# Designing a minibinder against a Rubellimicrobium DUF6455 domain-containing protein

Target sequence: MTLSERLDAWRERRELRREFARVTSDEIDDYGLSYGEFRALALMPTEQLARMDEMARINGLDPARLDRDRALRIAAALTCTRCREQGRCREALDGGALAPETGFCPNVETYRMLAAE

Starting binder sequence: MSREEFKRYARRLRRRLKGLPPKGVHVVFLILIYDLKDKLSEEEFDRVEDIIVEENRKAKEEGIENPSELYLRVRSRIRRELS

All structures and effects described here came from computational prediction, not measurement, and real binding may differ.

## The binder's helices 2 and 4

In the first trial, S68Y appeared to impair predicted binding severely relative to the starting design. The binder's Ser68, in helix 4, had rested against target Ala75 and Thr110 and hydrogen-bonded to the latter. With tyrosine, the complex could not be modelled reliably, perhaps because the ring needed more room than the site offered.

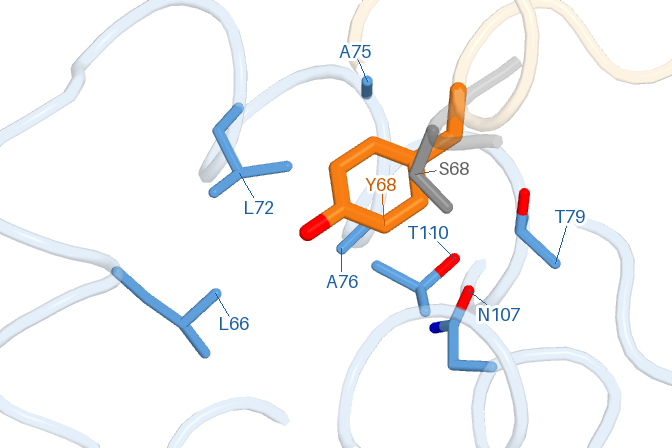
S68Y near target Ala75, Thr79 and Thr110, with the old side chain gray, the new one orange and target residues blue. Here and below, any dashes link polar atoms that lie close in one sampled model; the text goes by what most predictions agree on, which may be fewer bonds.

Variant L30R/L32D/E69W behaved in the model as a compromised binder. The binder's Leu30 had leaned on target Tyr31, while its Leu32 and Glu69 only grazed the target. No dependable arrangement emerged. Charging two hydrophobic positions in helix 2 may have been costly, but the three changes could not be judged separately.

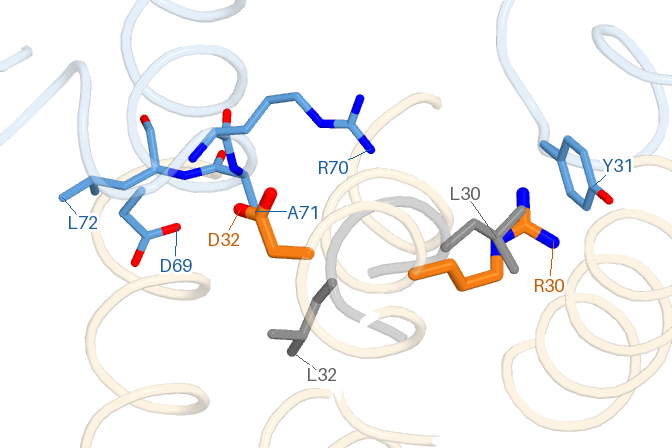
L30R and L32D near target Tyr31 and Ala71.

In terms of predicted binding, D35E made the binder inferior to the working design, still the starting sequence. Asp35, in binder helix 2, had formed a salt bridge with target Arg70, and the variant's placement was uncertain. Glutamate keeps the charge but adds a carbon, so reach probably mattered as well as charge.

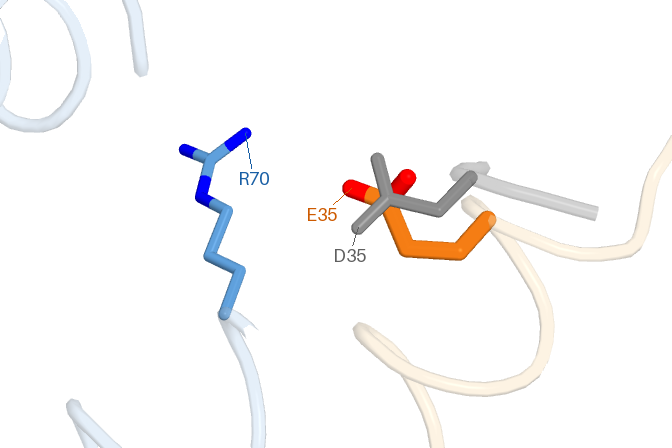
D35E beside target Arg70.

The computed binding call for R75L was a large loss. Arg75, in binder helix 4, had bridged two acidic target residues, Asp69 and Glu117. Leucine can pair with neither, which may explain why no convincing complex was found.

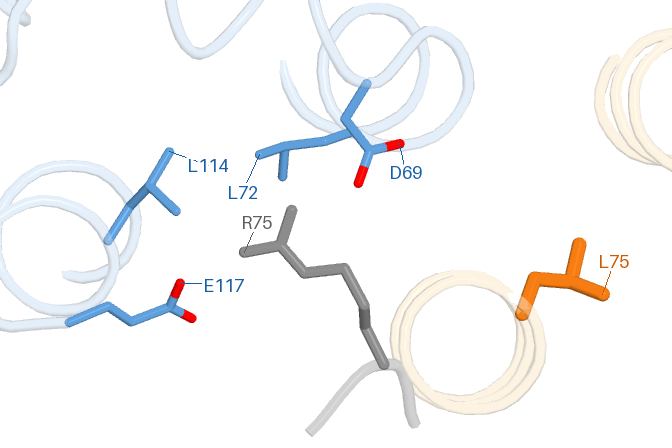
R75L near target Asp69 and Glu117.

V28L/I31W/S68E appeared to weaken modelled binding greatly. The binder's Val28 and Ile31 had together covered target Ala71 and Ile74, with Val28 also reaching Ala75. All three replacements, including the one at Ser68, were larger, and the binder found no reliable position. Crowding was plausible, though its source was unclear.

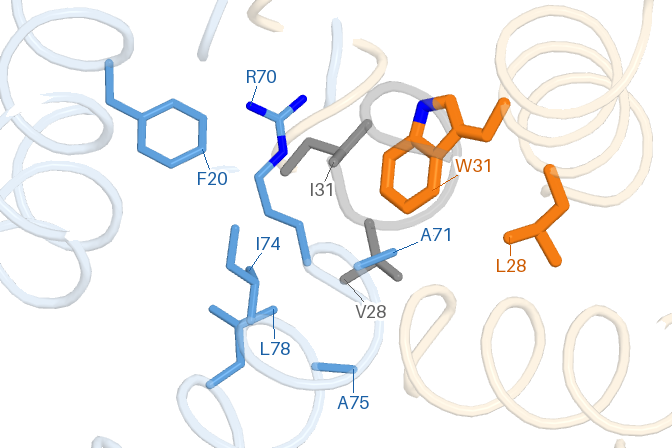
I31W and V28L near target Ala71, Ile74 and Ala75.

## Target Glu109 and the binder's helix 1

Variant V25I/E69K behaved as a much improved binder in the prediction and became the working design. The binder's Glu69 had sat at the fringe of target Glu109 and Thr110, whereas Lys69 formed a salt bridge with Glu109. Nearby, binder Pro67 gained contact with target Thr79, and Ser68 gained hydrogen bonds to it. Position 25 had no consistent target contact before or after. Replacing a like charge with an opposite one is the natural explanation, although neither change was tested alone.

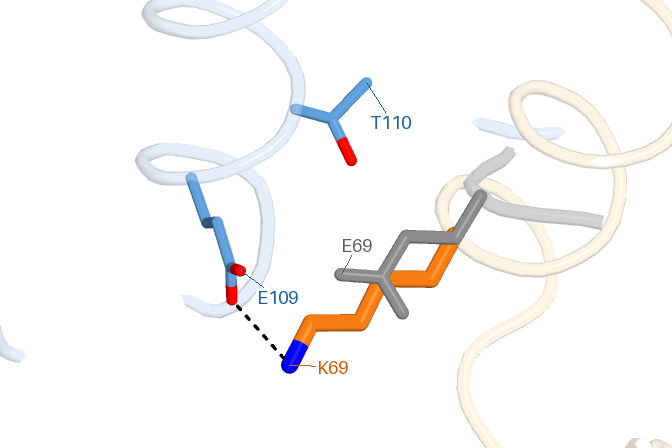
E69K beside target Glu109 and Thr110.

R14T/L32V was predicted to make the binder far inferior to the working design. Arg14, in binder helix 1, had lain against target Asp30. The binder now docked differently, with Thr14 meeting target Phe38 and Val32 losing leucine's faint contact with target Ala71. The new Phe38 contact was thus part of a rearrangement, not an addition to the existing interface.

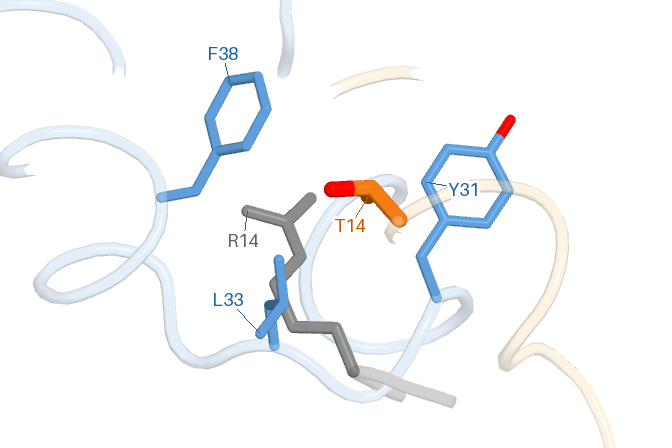
R14T near target Tyr31, Leu33 and Phe38, with the old binder laid onto the new pose.

For K7L, the computed call was a loss. Lys7, in binder helix 1, had made no lasting target contact, while leucine reached target Tyr31, and binder Lys23 picked up target Ser34. These added contacts did not explain the decline. Removing a positive charge near target Glu27 and Asp30 may have contributed.

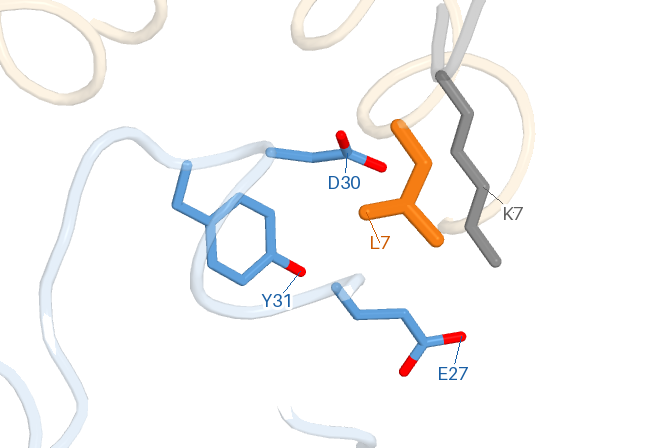
K7L near target Glu27, Asp30 and Tyr31.

## The patch around target Ala71, Ile74 and Ala75

K23F/V28G appeared to damage predicted binding badly. In a binder loop, Phe23 settled against target Glu37, which lysine had only brushed. Gly28 gave up valine's contacts with target Ile74 and Ala75 and scarcely reached Ala71. Glycine leaves hydrophobic surface uncovered and tends to destabilize helices, making it the likelier, though unproven, cause.

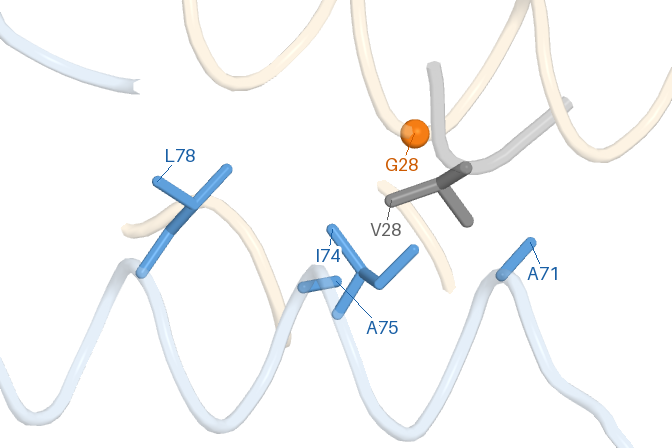
V28G facing target Ala71, Ile74, Ala75 and Leu78.

Variant V28W behaved as a severely compromised binder in the model. Tryptophan still touched target Ala71 and Ala75 but lost Ile74, and the binder shifted. This single change suggested that the patch could not accept a large ring without displacing helix 2.

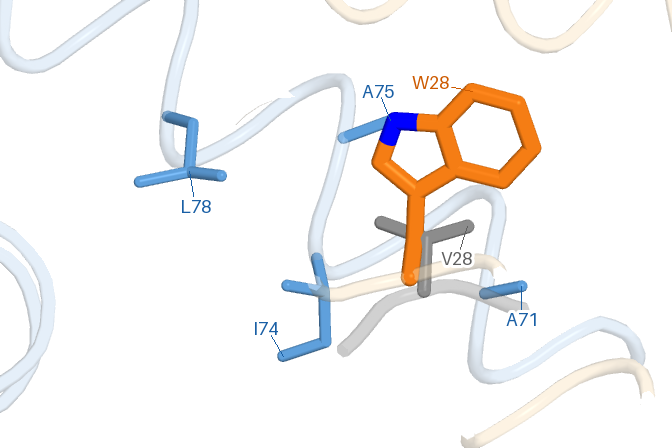
V28W facing target Ala71, Ile74, Ala75 and Leu78.

In expected binding, K7I/V28L left the binder inferior to the working design. Ile7 just reached target Glu27, and Leu28 traded target Ala71 for Leu78 while keeping Ile74 and Ala75. Binder Asp35 also came near the like-charged target Asp69. Since replacing Lys7 had already been unfavorable alone, Leu28 could not be assigned the blame.

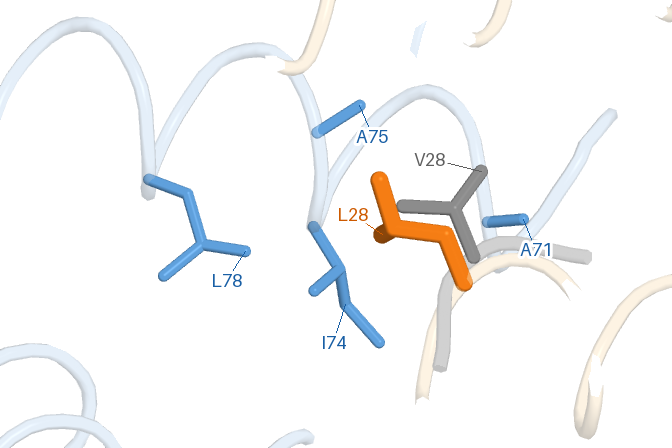
V28L facing target Ala71, Ile74, Ala75 and Leu78.

## The site around target Thr79

The predicted binding call for S68I was a large loss. In the working design, the binder's Ser68 hydrogen-bonded to target Thr79, Asn107 and Thr110, with a further bond from its backbone to Thr79. Isoleucine stayed against target Ala75 and Thr110 but made none of these bonds, so hydrophobic contact was apparently a poor substitute.

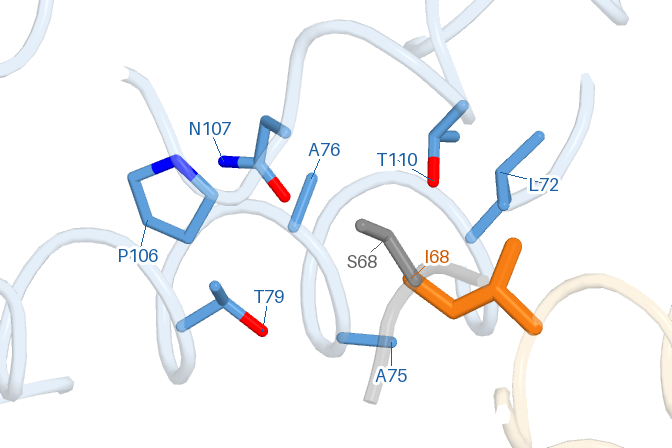
S68I among target Ala75, Thr79, Asn107 and Thr110.

S68V also appeared to impair modelled binding sharply. Valine touched target Ala75, Ala76 and Thr110, again without hydrogen bonds, and the binder's Leu72 lost target Thr110 and Met113. Taken with the tyrosine, glutamate and isoleucine variants, this suggested that the site needed a side chain both small and polar.

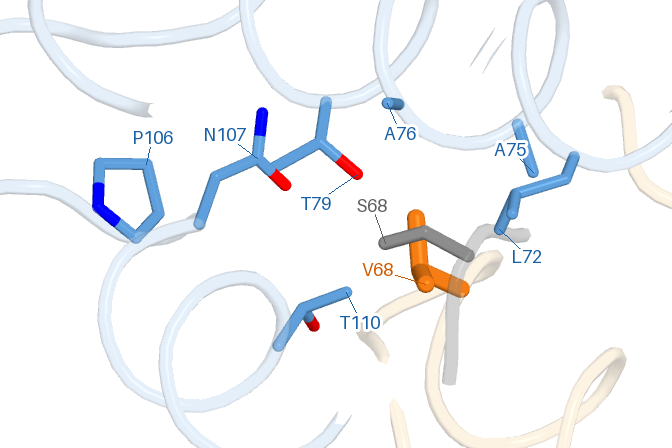
S68V among target Ala75, Ala76, Thr79 and Thr110.

Variant R14Y/P67K behaved as a weaker binder in the prediction. Tyr14 lost arginine's contact with target Asp30 and only skimmed Tyr31. Lys67, in binder helix 4, kept proline's contacts with target Ala75 and Leu78 and formed a salt bridge with Glu37, but it also approached the positive target Arg82. That repulsion or the loss of Arg14 could have outweighed the new bridge.

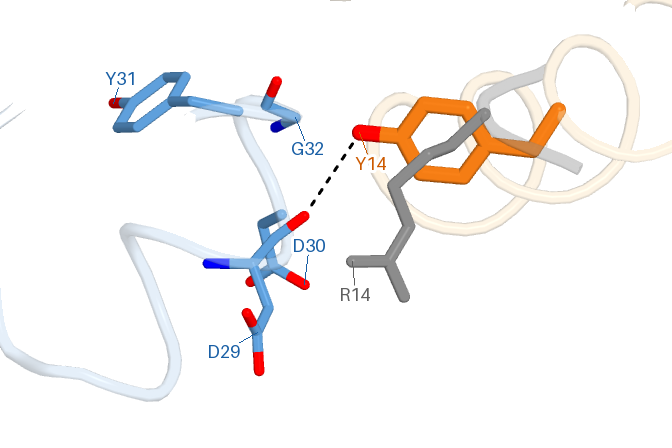
R14Y near target Asp30 and Tyr31.

## The hydrophobic face of binder helix 2

In terms of predicted binding, V27I made the binder superior to the working design, and it was carried forward. Valine had contacted target Phe20 and Leu33, whereas isoleucine contacted Leu33 and Leu41. In helix 1, binder Arg3 gained target Asp26 and Asp30, and Lys7 gained Asp30. One extra carbon presumably fitted this hydrophobic surface better while keeping valine's branched shape.

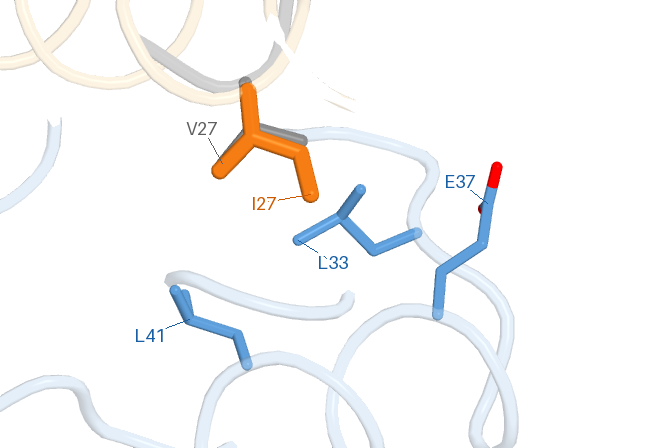
V27I near target Leu33, Glu37 and Leu41, with the old binder laid onto the new pose.

The computed call for K23E/I31V/L32M was a gain, and all three changes joined the working design. Glu23 lost lysine's backbone hydrogen bond to target Arg82 and stayed only loosely near it. Val31 kept target Tyr31, Arg70 and Ile74 and added Ala71, which Met32 touched as leucine had. Elsewhere, binder Ile27 reached target Phe38, and Ser68 hydrogen-bonded to the backbone of target Ala75 and Ala76, although Arg3 lost target Asp26. The helices may have seated more snugly, but no single change could be credited.

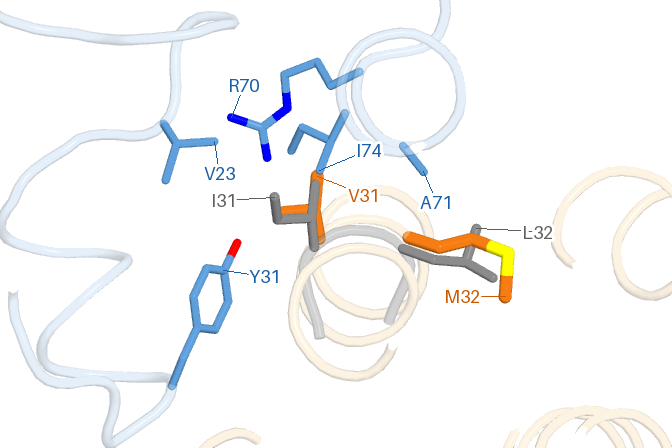
I31V and L32M near target Tyr31, Arg70, Ala71 and Ile74.

## The target's acidic residues

Y71Q appeared to reduce predicted binding. Tyr71, in binder helix 4, had hydrogen-bonded to target Asp69 and lain across Ala71, Leu72 and Ala75. Glutamine kept those three nonpolar neighbors but lost Asp69, and the hydrogen bond from binder His26 to target Glu37 also disappeared. Tyrosine probably suited the site by combining a broad ring with a far-reaching hydroxyl.

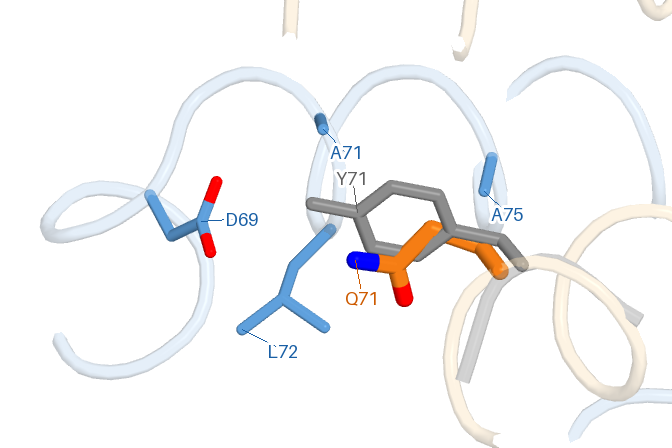
Y71Q near target Asp69, Ala71, Leu72 and Ala75.

Variant H26N/R75W/R79L behaved in the model as a heavily compromised binder, with no trustworthy placement on the target. His26 had hydrogen-bonded to target Glu37, both arginines had paired with target Glu117, and Arg75 also with Asp69. The outcome echoed R75L and again pointed to a need for positive charge, without showing what the other two changes contributed.

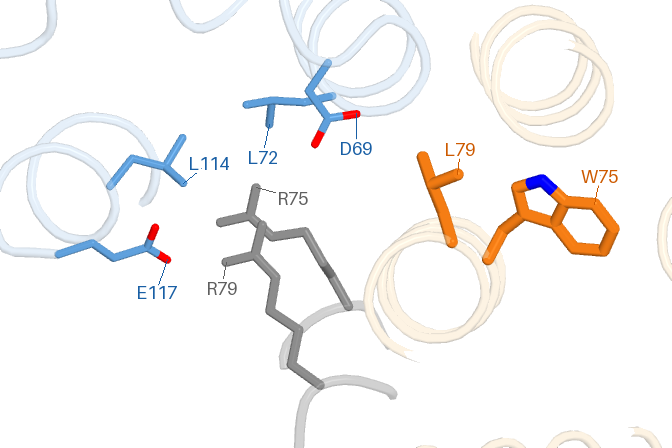
R75W and R79L near target Asp69 and Glu117.

R3N/R14F/P67Q was expected to make the binder far inferior to the working design. Arg3 had formed a salt bridge with target Asp30, and Arg14 had engaged target Glu37 and the backbone of Gly32. Neither replacement held a contact. Gln67 stayed against target Ala75 and Leu78, but the binder shifted, and its Phe6 and Lys7 left Asp30. Losing both arginines plausibly loosened helix 1, though Gln67 may also have played a part.

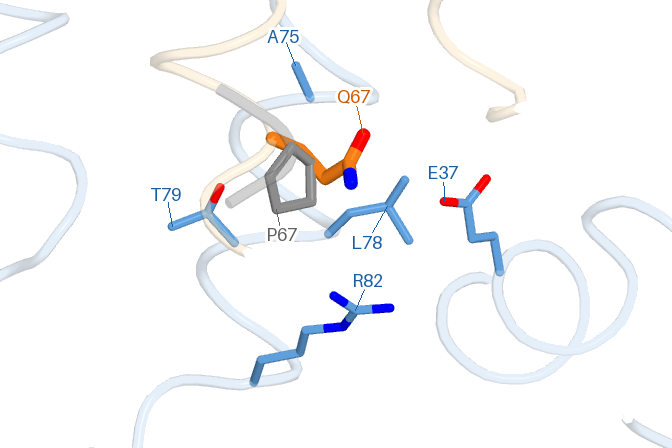
P67Q near target Ala75, Leu78 and Thr79, with the old binder laid onto the new pose.

## What the target wants from a binder

The best design carried K23E, V25I, V27I, I31V, L32M and E69K. Its interface was modelled with confidence, and its predicted binding was far better than that of the start.

Final binder sequence: MSREEFKRYARRLRRRLKGLPPEGIHIVFLVMIYDLKDKLSEEEFDRVEDIIVEENRKAKEEGIENPSKLYLRVRSRIRRELS

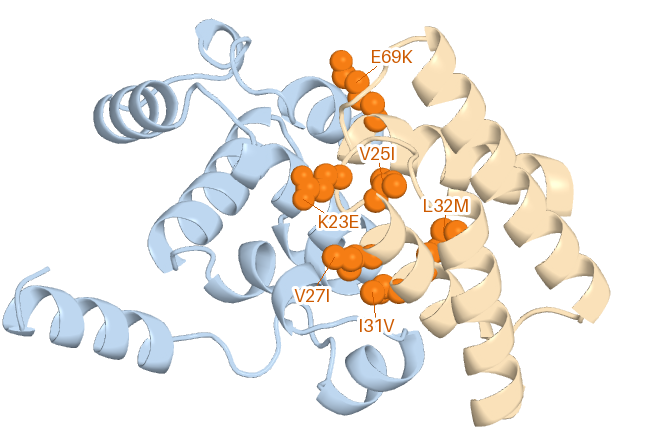
The final complex, with the target pale blue, the binder pale orange and side chains that differ from the start as orange spheres.

The predictions favored modest hydrophobic side chains on binder helix 2: Ile27 against target Leu33, Phe38 and Leu41, and Val28 and Val31 over the patch around target Ala71 and Ile74. On helix 4, they favored a small hydroxyl at Ser68, bonded around target Thr79 and Asn107, and Tyr71 reaching target Asp69.

Around this core, they favored complementary charges. Single changes supported binder Arg75 facing target Asp69 and Glu117, the short Asp35 facing target Arg70, and Lys7 near target Asp30. Evidence for binder Lys69 with target Glu109, Arg79 with Glu117, and Arg3 and Arg14 with Asp30 and Glu37 came only from combined changes.

The predictions argued against larger or nonpolar residues at binder position 68, a large ring or possibly glycine at 28, and hydrophobic replacements for the basic residues facing the target's acidic surface. A new contact was often not enough when the same variant gave up an existing one or moved the binder.